Student: How does a small protein grip a surface where greasy leucine and methionine side chains lie among acids and amides? That is the problem at this site on an HPt domain-containing protein from Parabasalia.

The target sequence is MTRESLREEPVIDEEIVEQNLELMDAKFPDELMEEWNVTIIPLIHEVIDNFAKLDDMDCYQKAHKCAGSALQIGANQLGQALRTVSHLRKGGQFEPAKEIMEDVPGYLEAFEKIVAESK

The starting minibinder is SLSFPKRKEIMDKAIALAKSLYAAGKSEEDILAEIRKLIWSFKESDEDITIDQLNHLHTIAKIRLQRHIREHQ

Predicted starting complex, target first:
Amino acid sequence: MTRESLREEPVIDEEIVEQNLELMDAKFPDELMEEWNVTIIPLIHEVIDNFAKLDDMDCYQKAHKCAGSALQIGANQLGQALRTVSHLRKGGQFEPAKEIMEDVPGYLEAFEKIVAESK
Amino acid sequence: SLSFPKRKEIMDKAIALAKSLYAAGKSEEDILAEIRKLIWSFKESDEDITIDQLNHLHTIAKIRLQRHIREHQ
Repeated sequence: MTRESLREEPVIDEEIVEQNLELMDAKFPDELMEEWNVTIIPLIHEVIDNFAKLDDMDCYQKAHKCAGSALQIGANQLGQALRTVSHLRKGGQFEPAKEIMEDVPGYLEAFEKIVAESK
Repeated sequence: SLSFPKRKEIMDKAIALAKSLYAAGKSEEDILAEIRKLIWSFKESDEDITIDQLNHLHTIAKIRLQRHIREHQ
């Protein structure tokens, strides 16, 4: 995906959110969000804050893990962006990955705002 | 990737097993191990299921088991 197409992605995959709630037999996703809040959000910040210092394989592995977790909880835009960054870093394409990473803090903020407002 | 109706079927079977084992006095650790065996057995019967999907189902099953234990203490 391109930087421009990522900006047009829905913040939330509502189908995934609804499916998770049904599997959980729950009205709210809070119990599913524990790993997200404790482990994944700090890892996203590590990737953001240390992007230039992380080598390509380390950045790939960390961004890939964050992307998988984001997509599983329905954080679509953020998850797609992190997955694109992970693929670009795996391929040694630092500058295209960096350009997308500049938007990731905003994608994280947009997702977390929706989560906070749904409580 | 596995369809939602099939994921729901797997989850329903896992939770039914968990409740049965809890009623039989099994520990949370033993119940989680049996749930994992059940969920992963679908890997052999359905080629479309991914490891990530299996892990996600197991995570949700653990959440539901822990809730069940809290509600019945």

Tutor: It must cover the nonpolar groups without stranding the polar ones. Every structure and outcome here comes from prediction, and none from a binding measurement.

Binder helices 1 and 3 form the starting interface. Target L23 is surrounded by binder F4, K8, M11 and I60. Further along helix 3, binder R64, R67 and R70 meet the target's backbone at L23 to D25 and its acidic E31. Substitutions are written for the binder, and each variant is compared with the parent, the best design so far.

Student: How would you classify the effect of F4Y with M11S on binding?

Tutor: Greatly decreased, in the prediction. Binder F4 lies against target Q19, E22 and L23, whereas tyrosine keeps only E22, adding a hydrogen bond to it. The short serine hardly reaches L23. Both substitutions uncover that leucine, which probably costs more than the new bond repays.

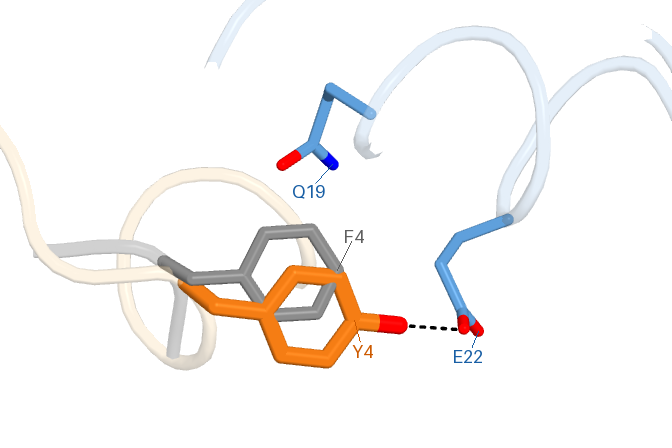
F4Y near target Q19 and E22, with the old binder laid onto the new pose, the old side chain gray, the new one orange and target residues blue. These views use one predicted model apiece and draw its polar contacts as dashes; only those that persist from model to model count as bonds in the text.

Student: What follows from R64G with R70I?

Tutor: Decline, predicted to be steep. Binder R64 hydrogen-bonds to the backbone of target L23 and rests against M24, neither of which glycine can do. Isoleucine gives up R70's salt bridge to target E31, and the binder moves. Glycine may also weaken helix 3.

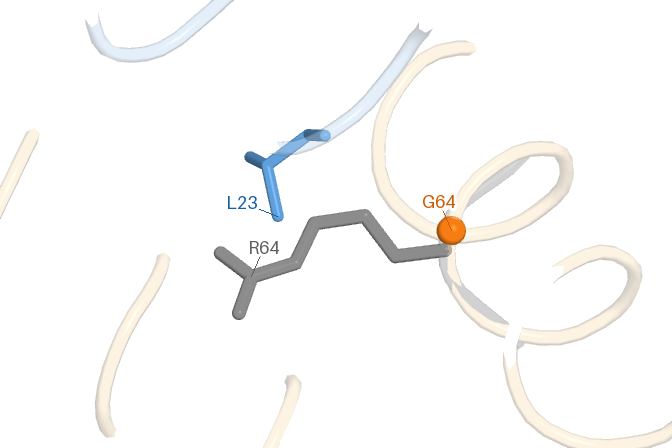
R64G beside target L23, with the old binder laid onto the new pose.

Student: Is the target bound less tightly after K13E with H56V?

Tutor: No, more tightly, the model says, so this becomes the parent. Binder position 13 makes no lasting contact with either side chain. Valine loses H56's hydrogen bond to target N20 and its contact with L32, but still touches Q72. Meanwhile binder D52, T59 and I60 settle against target G68, E35 and N20, respectively. That repacking may help, though neither substitution can be credited alone.

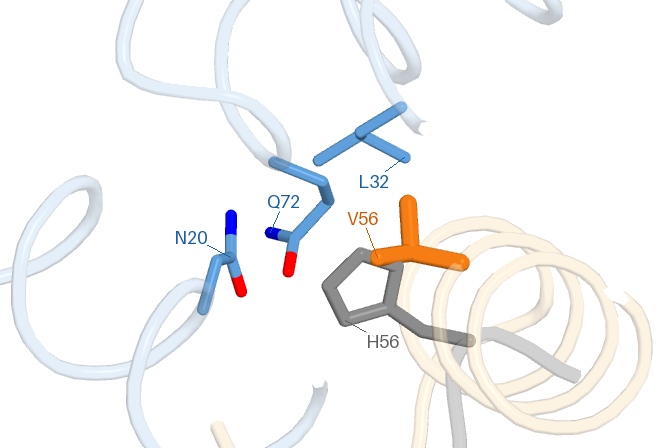
H56V with target N20, L32 and Q72.

Student: Should we expect F4Y with R67M to improve the binder?

Tutor: No, expect a large decline, with no reliable placement on the target. In the parent, binder R67 hydrogen-bonds to the backbone of target M24 and D25 and pairs with E31. Methionine can do neither, and tyrosine adds a polar group to the ring beside L23. Either could contribute.

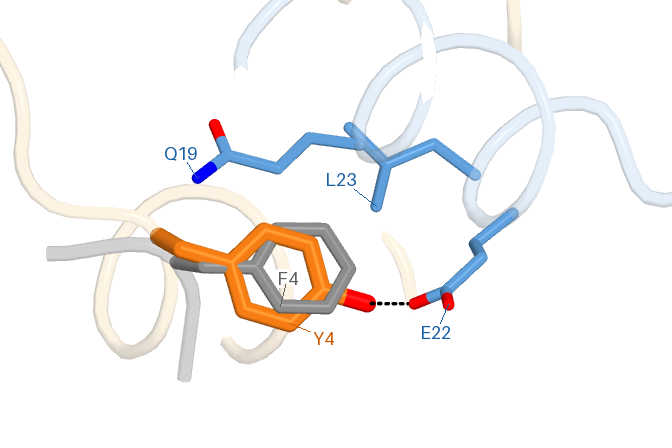
F4Y with target Q19, E22 and L23.

Student: Do M11Y and V56H increase binding, decrease it or leave it unchanged?

Tutor: They sharply decrease predicted binding. Tyrosine still touches target L23, and histidine trades valine's Q72 contact for Q19 and a hydrogen bond to N20. But the binder repositions, losing its new contacts with G68 and E35. The bulkier ring at 11 may be responsible, though the pairing leaves that open.

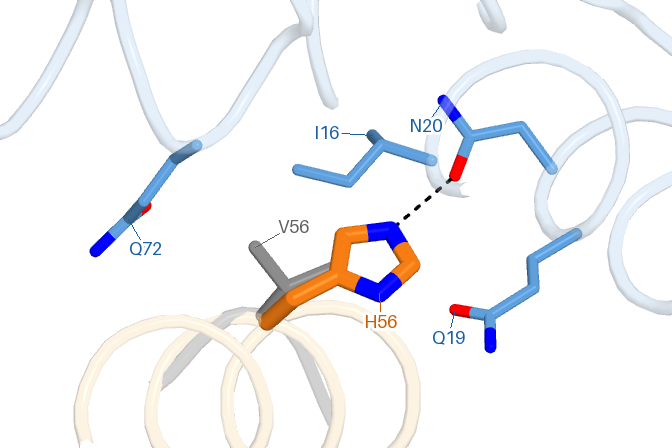
V56H among target I16, Q19, N20 and Q72, with the old binder laid onto the new pose.

Student: What verdict describes F4E with Q53R?

Tutor: Decline, and a large one as modelled. Glutamate replaces the ring covering target L23 with a negative charge near E22. Binder Q53 only grazes target Q72, while arginine forms salt bridges to D13 and E15 in a displaced complex. Those new pairs apparently cannot make up for the lost fit.

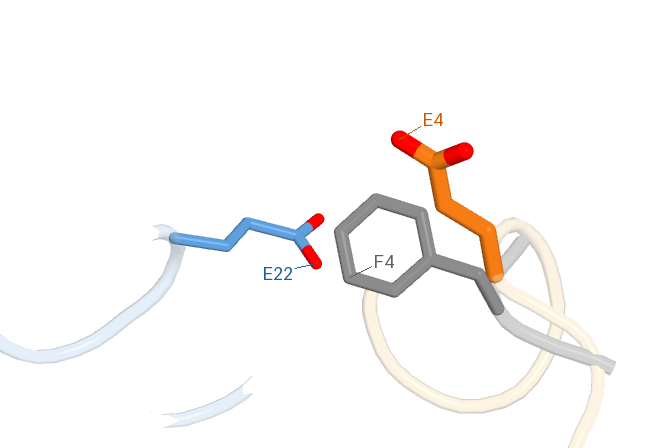
F4E near target E22, with the old binder laid onto the new pose.

Student: Do L57Q and R70V loosen the grip?

Tutor: Yes, predicted binding is far weaker, and the binder's position is uncertain. Valine cannot replace R70's salt bridge to target E31. Binder L57 scarcely meets target L23, so any harm from a polar glutamine there may arise within the binder's own packing.

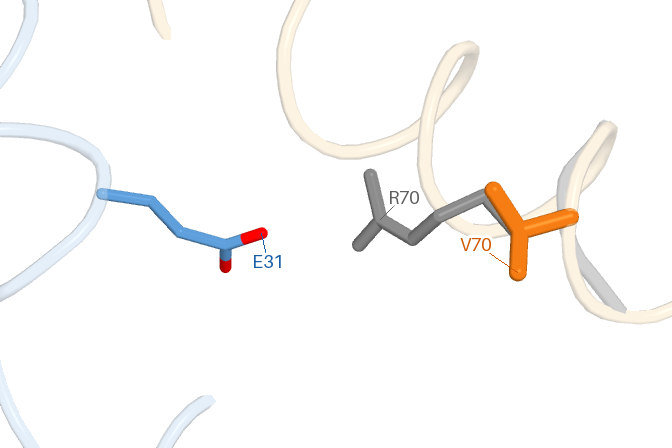
R70V near target E31, with the variant laid onto the earlier design's pose.

Student: If we introduce V56H with T59I, should the binder improve?

Tutor: Yes, improvement is expected, and this is the new parent, with K13E retained. Where valine touched only target Q72, histidine hydrogen-bonds to N20 and the Q72 backbone while nestling against L32, Q72 and I73. Its ring suits a spot that is both polar and greasy. Isoleucine keeps threonine's contact with target E35, offering more hydrocarbon. Since V56H also appeared in the M11Y variant, its companion evidently matters.

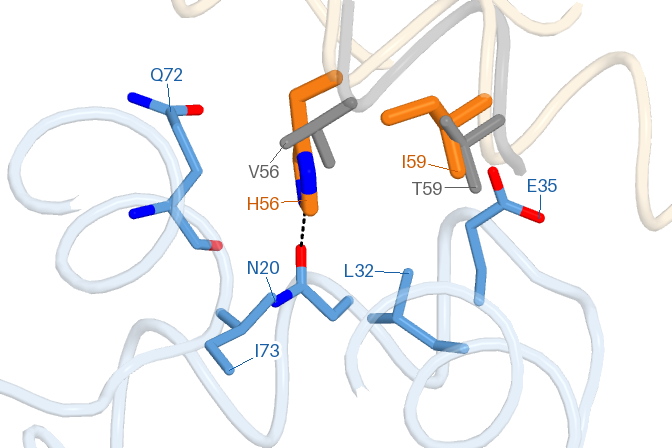
V56H and T59I with target N20, L32, E35, Q72 and I73.

Student: How do you classify I59T with R64L?

Tutor: Computed binding is greatly decreased. Threonine leaves target E35 to hydrogen-bond with Q72. Leucine keeps R64's contact with M24 but cannot donate a side-chain hydrogen bond to the L23 backbone. The binder slides, and its F4 loses L23. Hydrocarbon alone seems insufficient at 64.

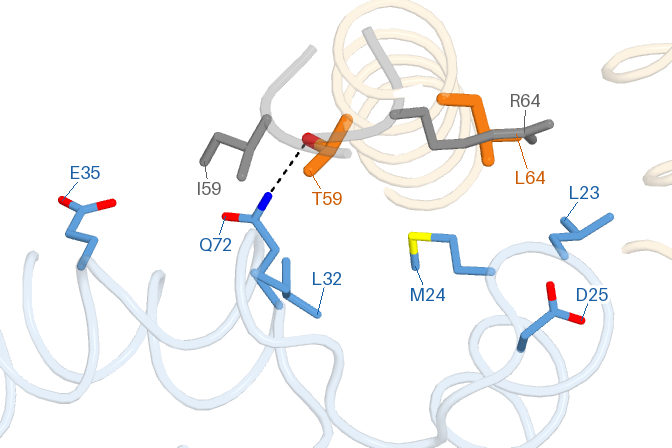
R64L and I59T with target L23, M24, D25, L32, E35 and Q72.

Student: Give me a word for F4Q with M11I.

Tutor: Decline, a severe one by prediction. Glutamine hydrogen-bonds to target E22 but abandons phenylalanine's contacts with Q19 and L23. Isoleucine, shorter than methionine, only brushes L23, and binder K8 loses that leucine too. Again, a polar bond seems a poor exchange for nonpolar cover.

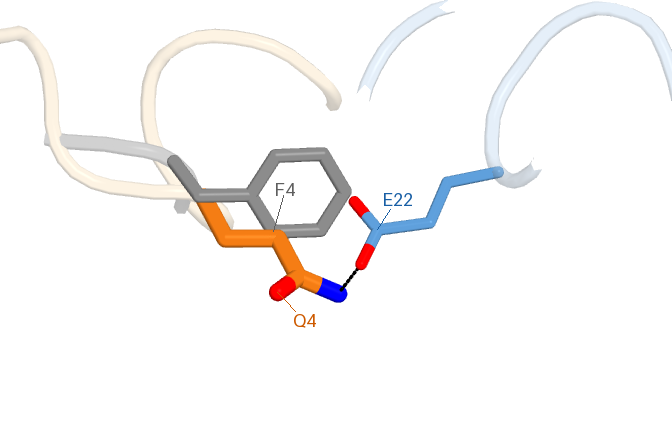
F4Q beside target E22, with the old binder laid onto the new pose.

Student: Is the target held less tightly after F4H with L57S?

Tutor: Yes, much less tightly in the model. Histidine leaves phenylalanine's site to hydrogen-bond with target E15, and serine swaps a faint L23 contact for a bond to Q72. The binder sits differently, suggesting that these smaller, more polar residues fail to hold it in place.

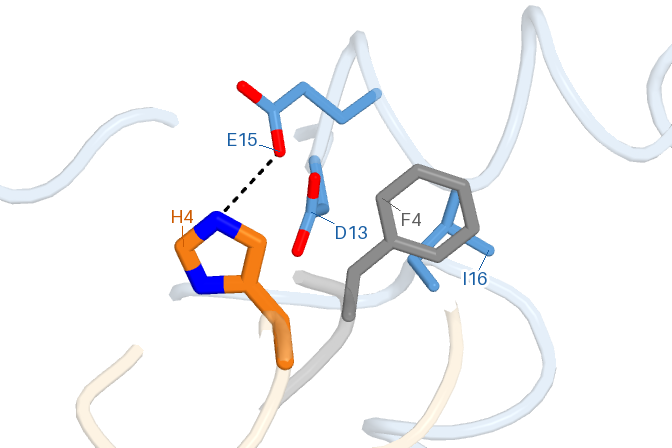
F4H near target D13, E15 and I16, with the old binder laid onto the new pose.

Student: Should Q53G with R64K make a better binder?

Tutor: No, expect no meaningful change, so the parent stays. Binder position 53 hardly meets target Q72 either way. Lysine preserves both the hydrogen bond to the L23 backbone and the contact with M24. Unlike glycine or leucine, it shares arginine's long stem and donor tip, which probably explains the tolerance.

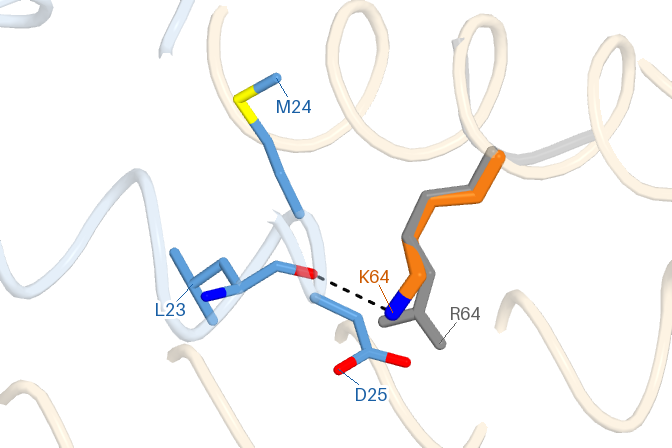
R64K with target L23, M24 and D25.

Student: Which way does binding go with F4E and I63F?

Tutor: Far down, according to the prediction, which finds no dependable arrangement. Glutamate again removes the ring over target L23. Binder I63 fits against target E31 and L32, where phenylalanine might be too bulky, but this pair cannot establish that.

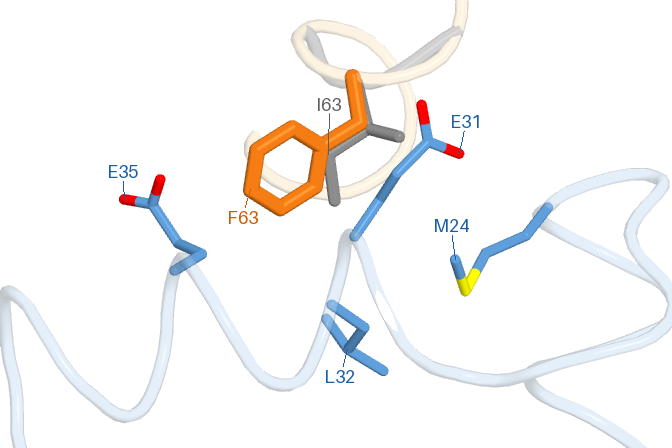
I63F near target M24, E31, L32 and E35, with the variant laid onto the earlier design's pose.

Student: And a verdict on F4Y with K62L?

Tutor: Decline, computed to be large. Binder position 62 has no stable target contact before or after. Tyrosine keeps E22 but loses Q19 and L23 as the binder moves. All three F4Y variants fare badly, which suggests the hydroxyl is unwelcome, although it never appears alone.

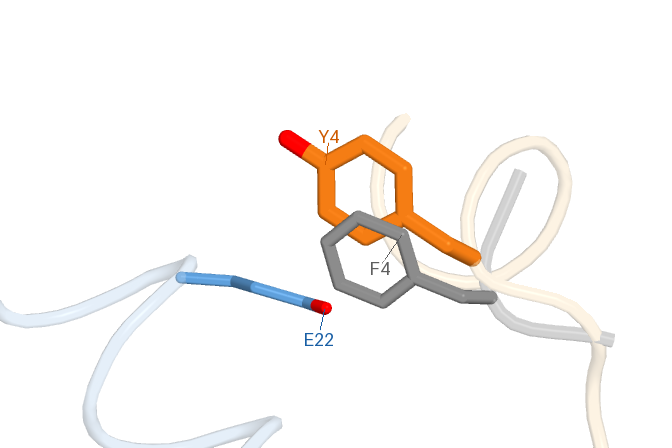
F4Y beside target E22, with the old binder laid onto the new pose.

Student: Do K8E and I60L weaken the hold?

Tutor: Yes, the predicted hold is far weaker. Binder K8 lies along target E22 and L23, while glutamate ends up near the like-charged E15. Leucine at 60 keeps M24 but exchanges L23 for L32, and binder F4 is pulled from its site. Repulsion and altered branching could both be involved.

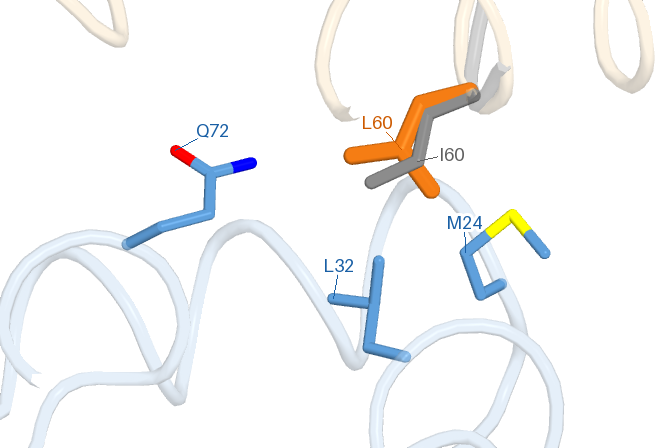
I60L with target M24, L32 and Q72, with the old binder laid onto the new pose.

Student: Would you expect improvement from R7M with R70I?

Tutor: No, expect a steep decline. Methionine loses R7's hydrogen bond to target Q19 and merely skims L23. Isoleucine again forfeits the salt bridge to E31. Two polar links disappear with little nonpolar contact in return, a likely cause of the drop.

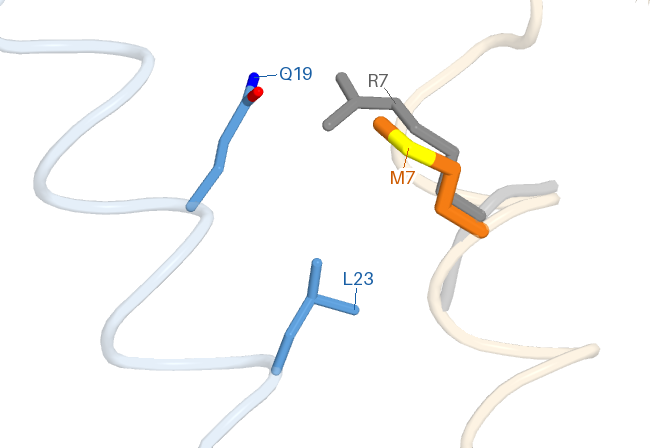
R7M with target Q19 and L23.

Student: How would you class L57M with K62Q?

Tutor: Predicted binding is greatly decreased. Methionine loses leucine's marginal touch on target L23, position 62 stays out of contact, and binder D52 leaves target G68. These small contact changes do not explain so large an effect.

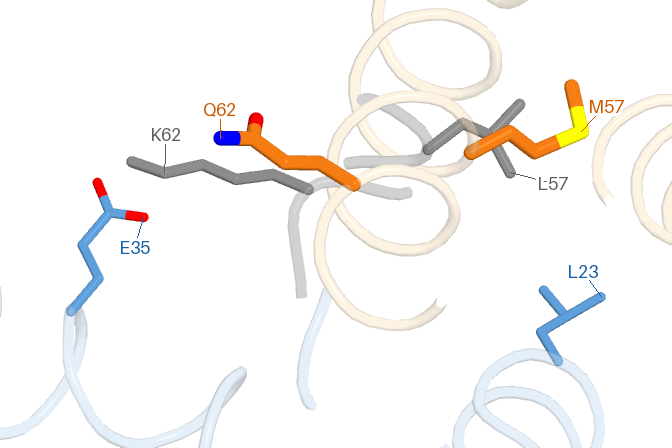
L57M and K62Q with target L23 and E35.

Student: What is the consequence of I63L with R64K?

Tutor: None to speak of, as modelled. Leucine keeps target L32 and exchanges E31 for M24 and E35. Lysine again retains the L23 backbone bond and the M24 contact, though binder R67 loses its bond to D25. The chemistry is largely conserved, and the parent remains.

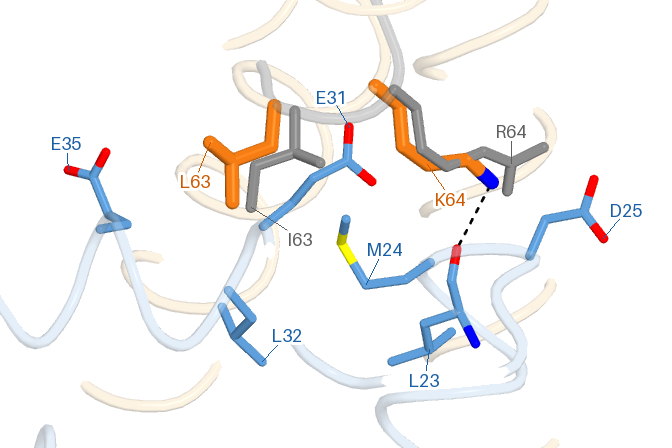
I63L and R64K with target L23, M24, D25, E31, L32 and E35.

Student: Which design is best overall?

Tutor: The one from the V56H and T59I variant. With histidine restored, it differs from the start only by K13E and T59I, yet is predicted to bind far better, with a confidently modelled interface.

Its sequence is SLSFPKRKEIMDEAIALAKSLYAAGKSEEDILAEIRKLIWSFKESDEDITIDQLNHLHIIAKIRLQRHIREHQ

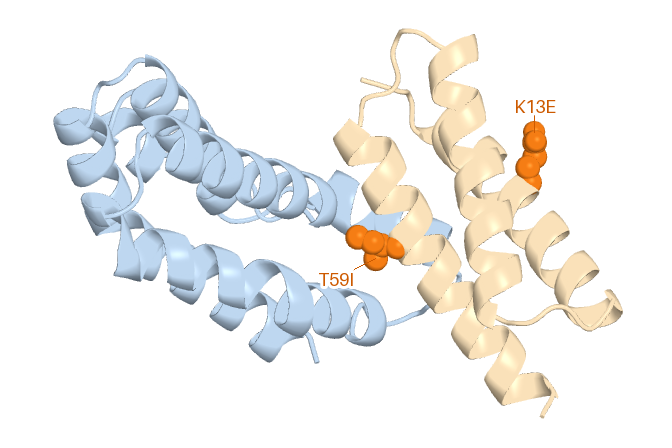
The final complex, with the target pale blue, the binder pale orange and side chains that differ from the start as orange spheres.

Student: So what does this target want from a binder?

Tutor: Substitutions came in pairs, so single-position preferences are inferences. The predictions favor nonpolar cover over target L23 and M24, supplied by binder F4, M11, I60 and the stem of K8. They favor histidine at 56 between target N20 and Q72, alongside isoleucine at 59 against E35, and isoleucine or leucine at 63 against L32.

Around that core, they favor long hydrogen-bond donors: binder R7 for target Q19, arginine or lysine at 64 for the L23 backbone, and R67 and R70 for E31, with R67 also holding the loop backbone. They disfavor polar replacements for F4, acids on helix 1 facing target E15 and E22, and nonpolar substitutes for those arginines. Binder L57 also seems worth keeping, despite its slight contact.